# Shaping an antibody against a YdhG-like protein

A loop tyrosine is the landmark of this site on the target, a YdhG-like domain-containing protein. All three heavy-chain binding loops of our starting antibody Fv meet it. Nearby, two target methionines offer nonpolar surface, while charged residues flank the patch.

Target sequence: MGTVDDYLDGLDPADRDVIGRIYDVARGTVPDTVQGKGYGMPALTYHGSPLLSVMRTKKHIGLYPFSPEAVDAGRPLLAGFDVEKGTVRFQPDTPPPDDAIRAMMAFRRDQIDG

Starting Fv: VH: QVQLQESGPGLVKPSETLSLTCTVSGFSFSFDSPHWVRQAPGKGLEWLGVIYFTEPEYYNTPFTSRLTISVDTSKNQFSLKLSSVTAADTAVYYCARQDKDGNEHWGQGTLVTVSS VL: EIVLTQSPDFQSVTPKEKVTITCRASQSVDNELHWYQQKPDQSPKLLIKHTSTLESGIPSRFSGSGSGTDFTLTINSLEAEDAATYYCQQDMKTEYTFGQGTKLEIK

The two are predicted to dock like this:
Amino acid sequence: MGTVDDYLDGLDPADRDVIGRIYDVARGTVPDTVQGKGYGMPALTYHGSPLLSVMRTKKHIGLYPFSPEAVDAGRPLLAGFDVEKGTVRFQPDTPPPDDAIRAMMAFRRDQIDG
Amino acid sequence: QVQLQESGPGLVKPSETLSLTCTVSGFSFSFDSPHWVRQAPGKGLEWLGVIYFTEPEYYNTPFTSRLTISVDTSKNQFSLKLSSVTAADTAVYYCARQDKDGNEHWGQGTLVTVSS
Amino acid sequence: EIVLTQSPDFQSVTPKEKVTITCRASQSVDNELHWYQQKPDQSPKLLIKHTSTLESGIPSRFSGSGSGTDFTLTINSLEAEDAATYYCQQDMKTEYTFGQGTKLEIK
């Protein structure tokens, strides 16, 4: 069981379902990910670099692709979302669109691959 | 080069709130995930909690009702507050951070004594 | 909570001997097991991360092995400056835990 799976197991069902689905979209965009850590957070990694961490806080869910530029790649599809410190913040009932997640993941994948 | 320095009062009275600040210096973005560890005299290391820069907070279970960790990114500082202290809270308090590559940086530690 | 249990708690050792310290986790931590050294009146110092990766500047006489629940720190040919307390630590979960520590003294 990996770091992301262990984190998901500890969540309330609504948060687990939303966050788990976001990780599934990311895996569909970037194959060959491995679970690990980025800045101590449970994260998907790709080729040894952190790719994505999605975590519940007391006030919101934060989606963090480890790159402000990756967030910018999804920004045309994130109108109305709260973006701060390279993190997309949202509530469980209004997650980012799948296409925004795909754009951010594709950019981060390409950034890691150079 | 990143450096961490704990500061705060060395003496706190029982039942009061222990407050510490960790100042991070050197060239760095505010992407670190700072955490606190303490060590009572002659005892082992005890992890207290973390605040990830994306704002999730996790505390060691016995401390969830008394402990608050917070961050002020404009000052490159993070803080610990521990309420309702007793003599059992006497310890050296360390701040630490882990970067994206798994490298760790620790402060020197600061002794806090809880005594009347 | 993941409990880490070290063995032994204390060992008196002779220079140049091989020293082995074990850490057992109450549940699997995969390879997310790290080793720290702490000398008297000093901050803990990371020796080994992810079970077996030596931190930069750590002498090659230190090594780590294991997986899942059973981990070992080995010091080949102990030196006097290795007298310290050693801790294992896991970050598989968001609530980190440390082992209780193993104190090594030089005879």
């Amino acid at each position: 069981m990996g770091t992301v799976d262990d984190y998901l197991d500890g969540l309330d069902p609504a948060d687990r379902d939303v966050i788990g689905r976001i990780y599934d979209v990311a895996r569909g965009t970037v194959p060959d990910t491995v679970q690990g850590k980025g800045y101590g957070m449970p994260a998907l990694t790709y080729h040894g670099s952190p790719l994505l961490s999605v975590m519940r806080t007391k006030k919101h869910i934060g989606l963090y692709p480890f790159s402000p530029e990756a967030v910018d790649a999804g920004r045309p599809l994130l109108a109305g979302f709260d973006v701060e410190k390279g993190t997309v913040r949202f509530q469980p009932d209004t997650p980012p669109p799948d296409d925004a997640i795909r754009a951010m993941m594709a950019f981060r994948r390409d950034q890691i691959d150079g | 080069q990143v450096q961490l320095q704990e500061s705060g009062p060395g003496l706190v009275k029982p039942s009061e709130t222990l407050s510490l600040t960790c100042t991070v210096s050197g060239f760095s973005f505010s992407f670190d995930s700072p955490h606190w560890v303490r060590q009572a005299p002659g005892k082992g290391l005890e992890w207290l909690g973390v605040i990830y820069f994306t704002e999730p907070e996790y505390y060691n279970t016995p401390f969830t009702s008394r402990l608050t960790i917070s961050v002020d990114t404009s000052k490159n500082q993070f803080s610990l507050k521990l309420s309702s202290v007793t003599a059992a809270d006497t310890a050296v308090y360390y701040c630490a951070r882990q970067d994206k590559d798994g490298n760790e940086h620790w402060g020197q530690g600061t002794l806090v004594t809880v005594s009347s | 909570e993941i409990v880490l249990t070290q063995s032994p708690d204390f060992q008196s050792v002779t220079p140049k001997e091989k020293v082995t310290i074990t850490c057992r986790a109450s549940q699997s931590v995969d390879n997310e097991l790290h080793w720290y050294q702490q000398k008297p009146d000093q901050s803990p110092k990371l020796l080994i991360k992810h079970t077996s990766t030596l931190e930069s500047g750590i002498p090659s006489r230190f090594s780590g092995s294991g997986s899942g629940t059973d981990f070992t720190l080995t010091i080949n040919s102990l030196e006097a400056e290795d007298a310290a307390t050693y801790y294992c630590q896991q970050d598989m979960k968001t609530e980190y835990t440390f082992g209780q520590g193993t104190k090594l003294e030089i005879k």

Numbering is sequential along each chain, with no antibody scheme applied. Binder residues are labelled heavy or light, and unlabelled ones, such as that tyrosine, Tyr39, belong to the target. Each mutant is built on and compared with the baseline, the best design so far. All structures and binding effects here are computed, not measured.

## 1. Light D30R and E32D

With light D30R and E32D, the binder's predicted hold on the target is far weaker. The original acids only graze the target, light Asp30 at Met1 and Gly2, light Glu32 at Thr3 and Lys37. The mutant cannot be placed reliably, so repulsion between the arginine and Lys37 is only a guess.

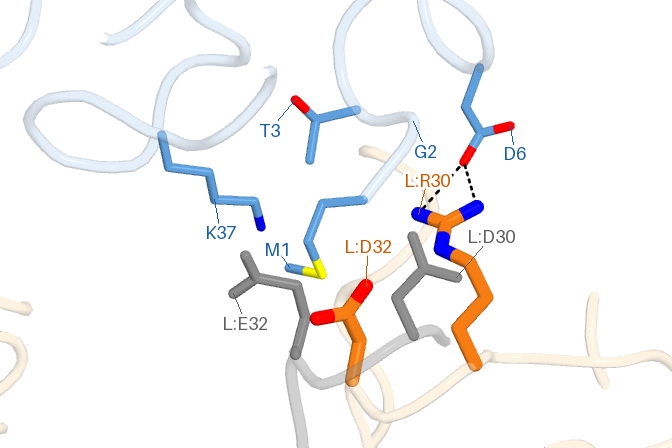
Light D30R and E32D, with old side chains gray, new ones orange, and target residues including Met1, Thr3 and Lys37 blue. Throughout, dashed lines are the polar contacts of just the one model drawn; the text goes by what most predictions agree on, which may be fewer bonds.

## 2. Heavy E57Q and Y58V

In the heavy E57Q and Y58V mutant, the modelled bond with the target is about as strong as in the baseline. Neutral glutamine gives up the salt bridge to Lys58, and valine no longer reaches Met55. Neighboring contacts also rearrange, and new ones from heavy Glu55 and heavy Pro56 to Tyr64 may offset the losses. We keep the starting design.

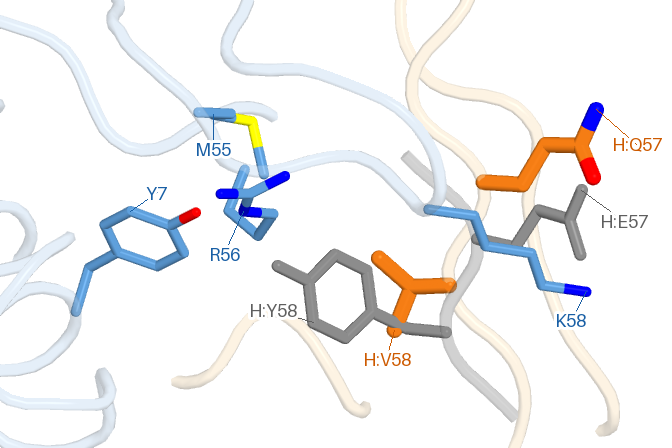
Heavy E57Q and Y58V beside target Met55 and Lys58.

## 3. Heavy Y52F and D99G

In silico, heavy Y52F with D99G should raise affinity greatly. Heavy Phe52 keeps the ring against Gly40, Met41 and Met55, losing the hydroxyl's hydrogen bond to the Gly40 backbone. Heavy position 99 merely brushes Tyr39, before and after.

These contacts do not explain the gain. Burying the hydroxyl may cost more than its bond repays, or glycine may let CDR-H3 settle differently. Both replacements enter the baseline.

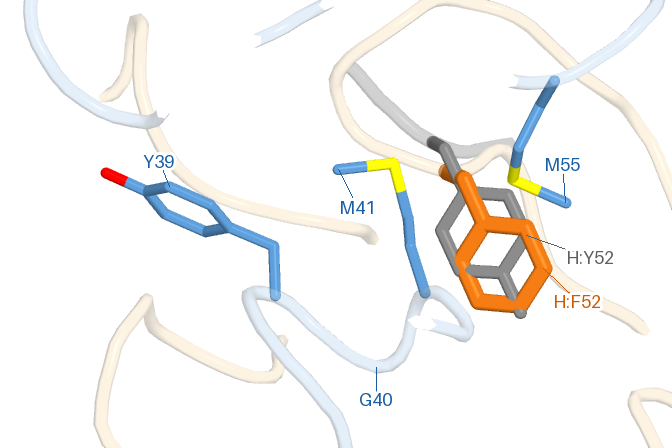
Heavy Y52F among target Tyr39, Gly40, Met41 and Met55.

## 4. Heavy K100E, light M92W and K93Y

The model suggests that heavy K100E with light M92W and K93Y leaves affinity far lower than before. In the baseline, heavy Lys100 lies against Tyr39 and Pro50 and hydrogen-bonds to the Phe66 backbone, despite the like charge of nearby Arg108. Light Met92 covers Gly2 and Thr3, and light Lys93 pairs with Asp6. Without a dependable mutant structure, we cannot tell which change matters.

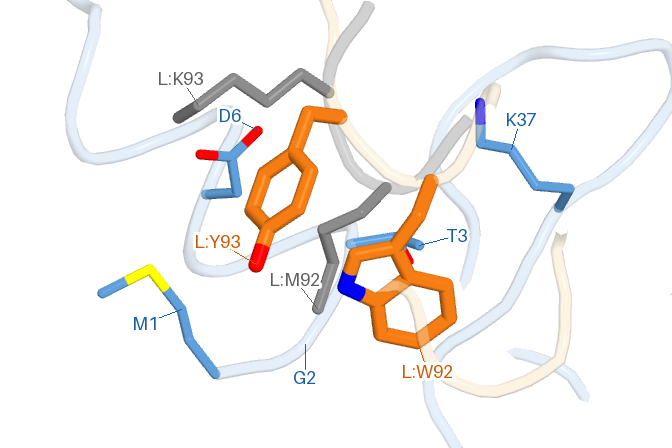
Light M92W and K93Y near target Gly2, Thr3 and Asp6.

## 5. Heavy K100E, light M92W

For heavy K100E with light M92W, the predicted verdict is much worse. Glutamate might seem a good partner for Arg108, but it forms no salt bridge, loses Pro50 and Phe66, and scarcely reaches Tyr39. Light Trp92 adds contacts with Met1 and Asp6, while light Glu32 leaves Thr3. The broader tryptophan contact is evidently not enough to make this pair favorable.

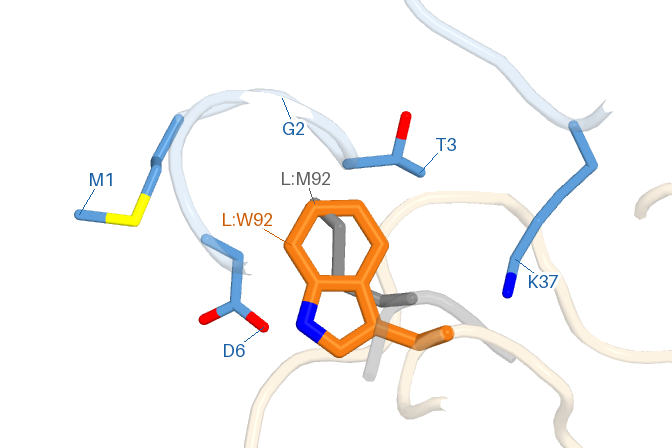
Light M92W beside target Met1, Gly2, Thr3 and Asp6.

## 6. Light M92W and K93Y

Given light M92W and K93Y, the binder is predicted to underperform the baseline badly. Tryptophan covers Gly2 and Thr3 as methionine does, and tyrosine touches Asp6 without the salt bridge. Light Glu32, light Asp91 and light Thr94 lose their packing against Thr3, Lys37 and Pro42 respectively, suggesting that the two rings seat this version of the loop poorly.

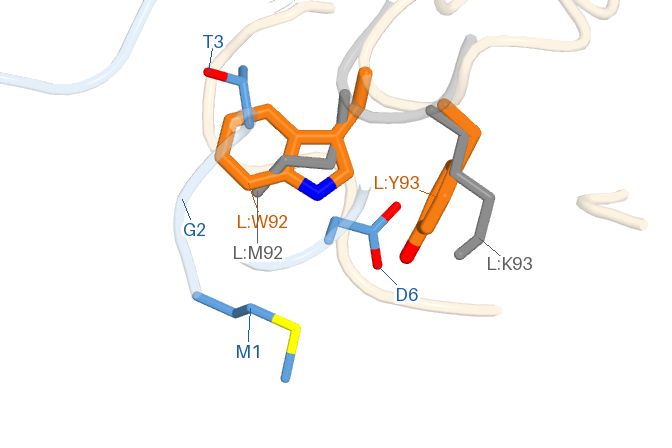
Light M92W and K93Y with target Met1, Gly2, Thr3 and Asp6.

## 7. Heavy K100E and E104A

With heavy K100E and E104A, the computed hold on the target is weaker. Heavy Glu100 stays against Tyr39 and Pro50 and hydrogen-bonds to Tyr39, but the bond to Phe66 is gone, and heavy Thr54 leaves Met41 and Tyr64. Heavy position 104 has no lasting contact either way, so losing the lysine, a hydrogen-bond donor, is the likelier cause.

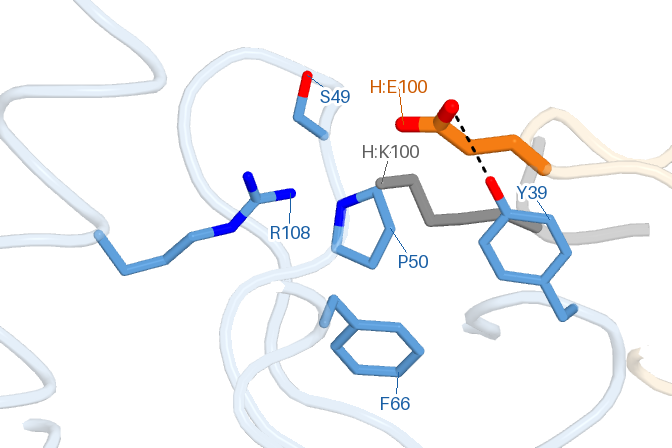
Heavy K100E among target Tyr39, Pro50, Phe66 and Arg108.

## 8. Heavy F52W, T54N and K100R

In the heavy F52W, T54N and K100R mutant, predicted binding is weaker than in the baseline. Tryptophan retains the ring contacts and adds a bond to the Tyr39 backbone. Asparagine trades packing against Met41, Tyr64 and Thr87 for a hydrogen bond to Thr87, and arginine keeps only Tyr39. With other contacts shifting too, the new polar bonds seem not to repay the lost fit.

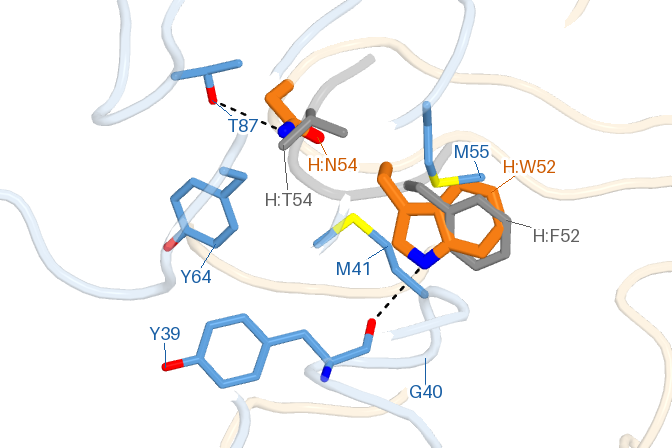
Heavy F52W and T54N near target Tyr39, Met41, Tyr64 and Thr87.

## 9. Heavy F52L and P56M, light T94Y

In silico, heavy F52L and P56M with light T94Y should lower affinity sharply. Heavy Phe52 and heavy Pro56 both rest on Met55 in the baseline, and light Thr94 rests on Pro42. No trustworthy pose emerges for the mutant. A missing aromatic face, a loop loosened without proline, or crowding at Pro42 could each contribute.

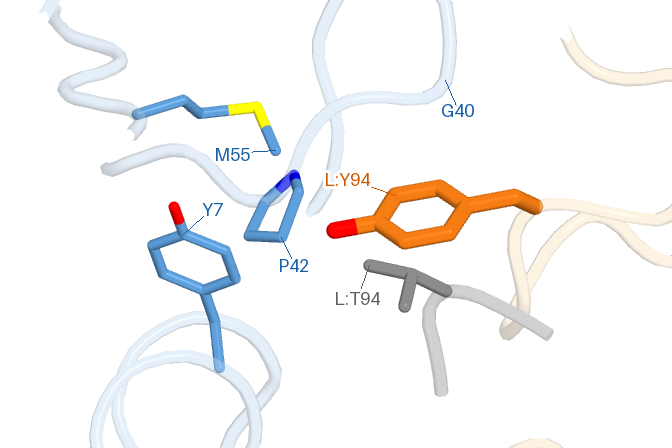
Light T94Y beside target Tyr7, Pro42 and Met55.

## 10. Heavy E55R, light Y96D

The model suggests that heavy E55R with light Y96D leaves affinity lower. Heavy Glu55 hydrogen-bonds to His60 and forms a salt bridge with Arg89. Arginine loses both and brings a positive charge close to Lys85. This reversal probably matters more than the loss of light Tyr96, which only skims Lys37 and Gly40.

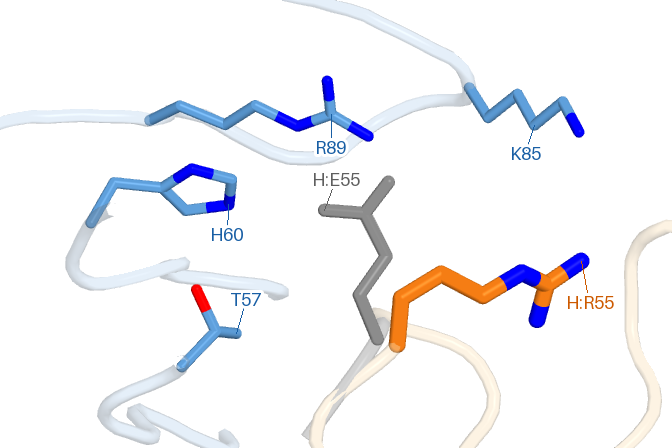
Heavy E55R facing target His60, Lys85 and Arg89.

## 11. Light E32D, D91Y and T94I

For light E32D, D91Y and T94I, the prediction is far worse binding. In the baseline, light Glu32 meets Thr3, light Thr94 meets Pro42, and light Asp91 lies against Lys37, bonding to it through its own backbone. A bulky ring in place of that small acid may disrupt the fit, but the mutant's placement is too uncertain to tell.

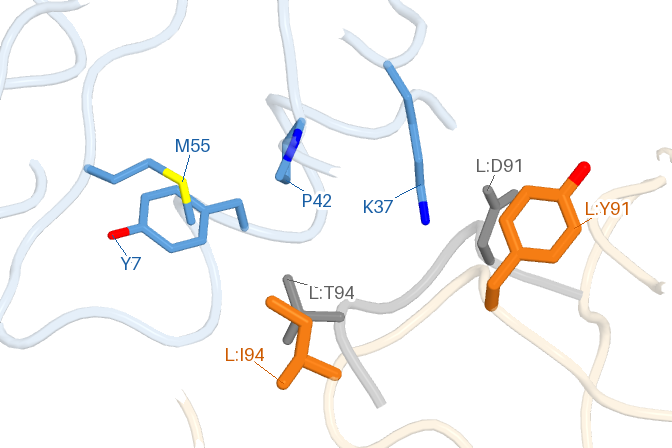
Light D91Y and T94I near target Tyr7, Lys37 and Pro42.

## 12. Heavy Y58T, Q98M and D101S

Carrying heavy Y58T, Q98M and D101S, the binder is expected to fall far below the baseline. Heavy Tyr58 contacts Met55, heavy Gln98 contacts Gly40, and heavy Asp101 has no stable target partner. The mutant finds no convincing pose. Since mutant 2 tolerates losing the same tyrosine, suspicion leans toward the two CDR-H3 replacements.

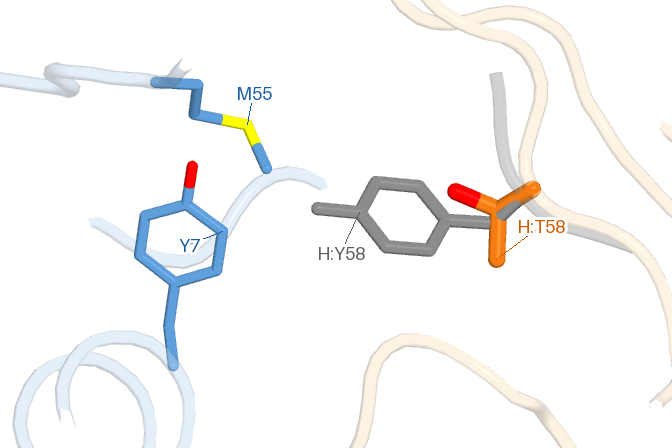
Heavy Y58T, overlaid on the earlier design's pose, with target Tyr7 and Met55.

## 13. Heavy G99S and K100E, light M92W

With heavy G99S and K100E plus light M92W, the predicted hold is much weaker. This is mutant 5 with a serine added near Tyr39, and it again removes the lysine that bonds to Phe66. Serine offers no rescue, and there is no reliable structure to show why.

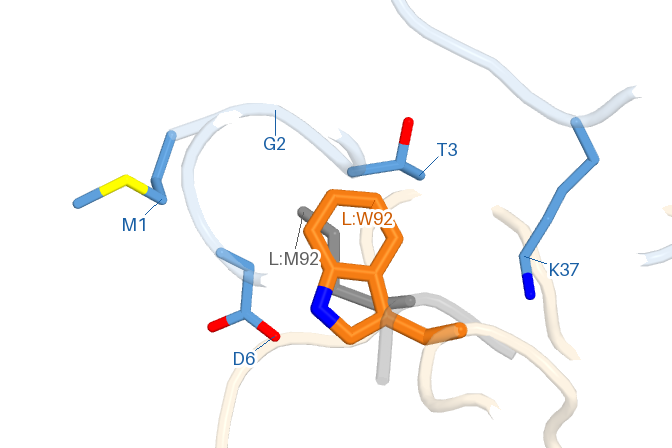
Light M92W near target Gly2, Thr3 and Lys37.

## 14. Light M92W, K93Y and T94L

In the light M92W, K93Y and T94L mutant, the modelled bond with the target is stronger than in the baseline. The pose shifts, and light Leu94 reaches Tyr7 as well as Pro42. Light Trp92 lies along Thr3, Gly36 and Lys37, its backbone bonding to Lys37. Light Tyr93 replaces the salt bridge with packing against Thr3 and Asp6 and a bond to the Met1 backbone. Heavy Tyr58 moves from Met55 to Tyr7, and heavy Ser33 releases Tyr39.

Only light T94L separates this from mutant 6, so leucine makes the difference in this setting, perhaps by anchoring a pose that accommodates both rings. All three replacements join the baseline.

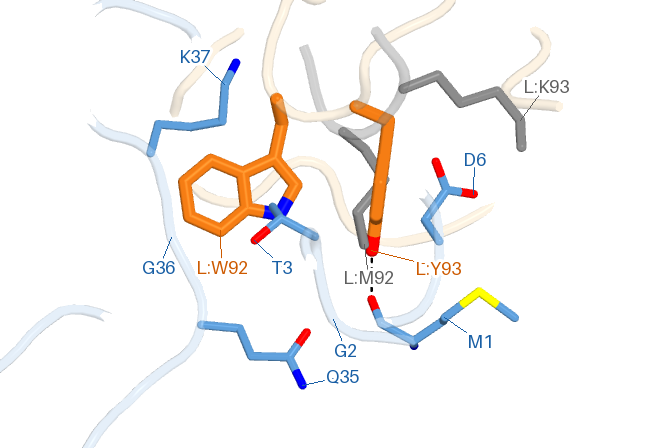
Light M92W and K93Y among target Met1, Thr3, Asp6, Gly36 and Lys37.

## 15. Heavy F53L, light Y93K

In silico, heavy F53L with light Y93K should lower affinity greatly. Heavy Phe53 spans Tyr39, Met41 and Tyr64, a surface that leucine may be too small to cover. Restoring lysine also removes the ring lying on Thr3 and Asp6. The mutant has no well-defined pose, and either loss could be responsible.

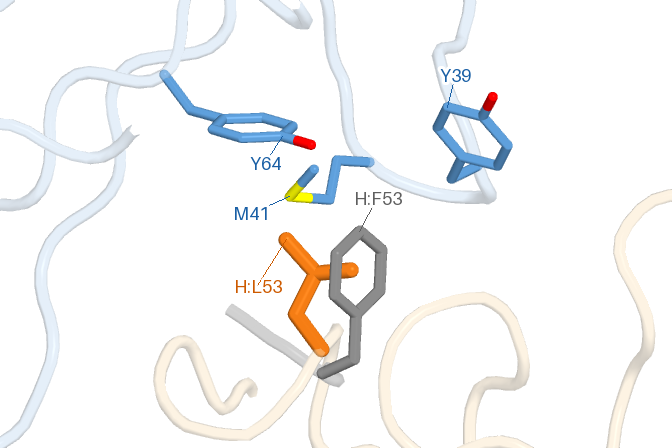
Heavy F53L beside target Tyr39, Met41 and Tyr64.

## 16. Heavy F31R and G99S, light E55A

The model suggests that heavy F31R and G99S with light E55A leave affinity about where it was. Arginine lies against Tyr39 as phenylalanine does, plausibly because its flat, charged tip also suits an aromatic ring. The other two positions make no persistent contact before or after. The baseline stays.

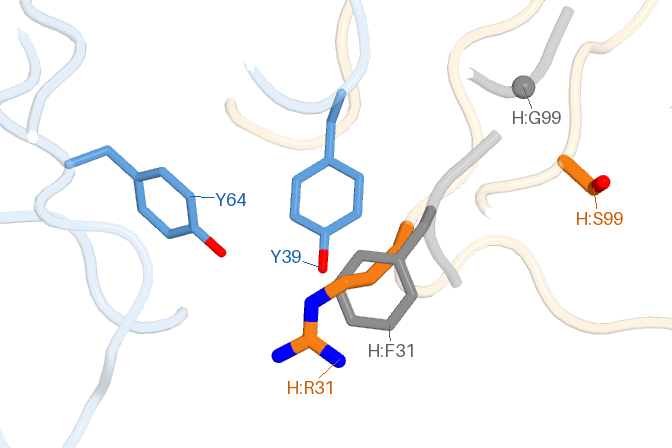
Heavy F31R and G99S with target Tyr39 and Tyr64.

## 17. Heavy P56A, light W92M and L94V

For heavy P56A with light W92M and L94V, the computed verdict is worse. Each smaller side chain covers less: alanine loses Thr57, methionine loses Gly36 and Lys37, and valine loses Tyr7. Heavy Glu55 also parts from His60 and Arg89, possibly because proline helps position it. New contacts elsewhere with Lys58 and Lys37 apparently cannot compensate.

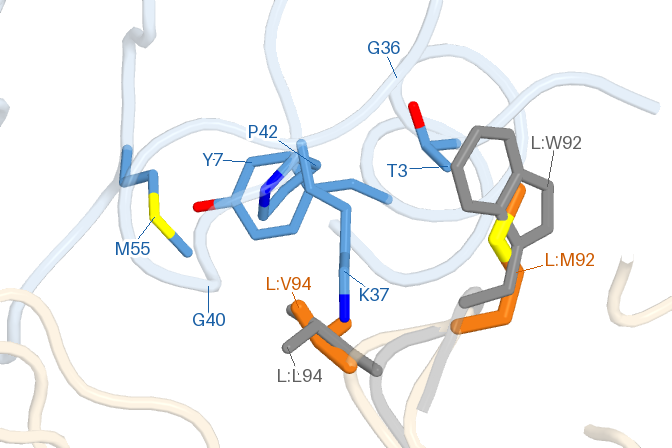
Light W92M and L94V near target Thr3, Tyr7, Lys37 and Pro42.

## What this target wants

The best design is mutant 14, predicted to bind far better than the start. It carries heavy Y52F and D99G with light M92W, K93Y and T94L.

Final Fv: VH: QVQLQESGPGLVKPSETLSLTCTVSGFSFSFDSPHWVRQAPGKGLEWLGVIFFTEPEYYNTPFTSRLTISVDTSKNQFSLKLSSVTAADTAVYYCARQGKDGNEHWGQGTLVTVSS VL: EIVLTQSPDFQSVTPKEKVTITCRASQSVDNELHWYQQKPDQSPKLLIKHTSTLESGIPSRFSGSGSGTDFTLTINSLEAEDAATYYCQQDWYLEYTFGQGTKLEIK

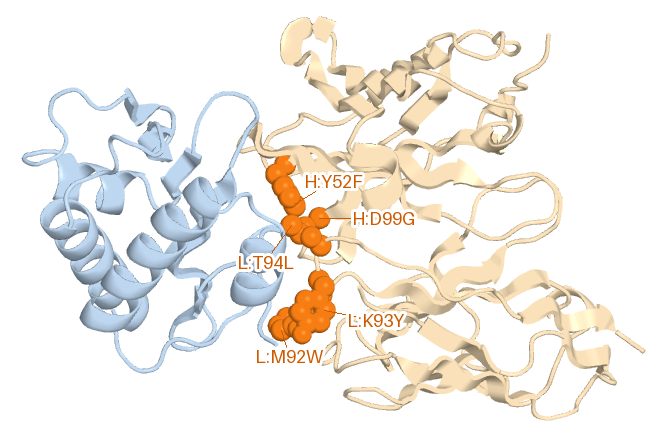
The whole final complex, with the target pale blue, the binder pale orange, and side chains that differ from the start as orange spheres.

On the heavy chain, the predictions favor phenylalanines at positions 52 and 53 over the patch formed by Tyr39, Gly40, Met41, Met55 and Tyr64. Beside them, they favor heavy Thr54 and heavy Pro56 for close packing, and an acid at heavy position 55 facing His60 and Arg89. Heavy positions 31 and 57 appear more permissive, and heavy position 99 seems to accept glycine or serine.

On the light chain, they favor tryptophan at 92 and tyrosine at 93 against the target's N-terminal region and Lys37, provided leucine at 94 reaches Tyr7 and Pro42.

They argue against installing those rings without the leucine, shrinking the central aromatics, reversing the charge of heavy Glu55, or exchanging heavy Lys100 for glutamate or arginine. Because the replacements come in groups, most of these single-position preferences remain inferences.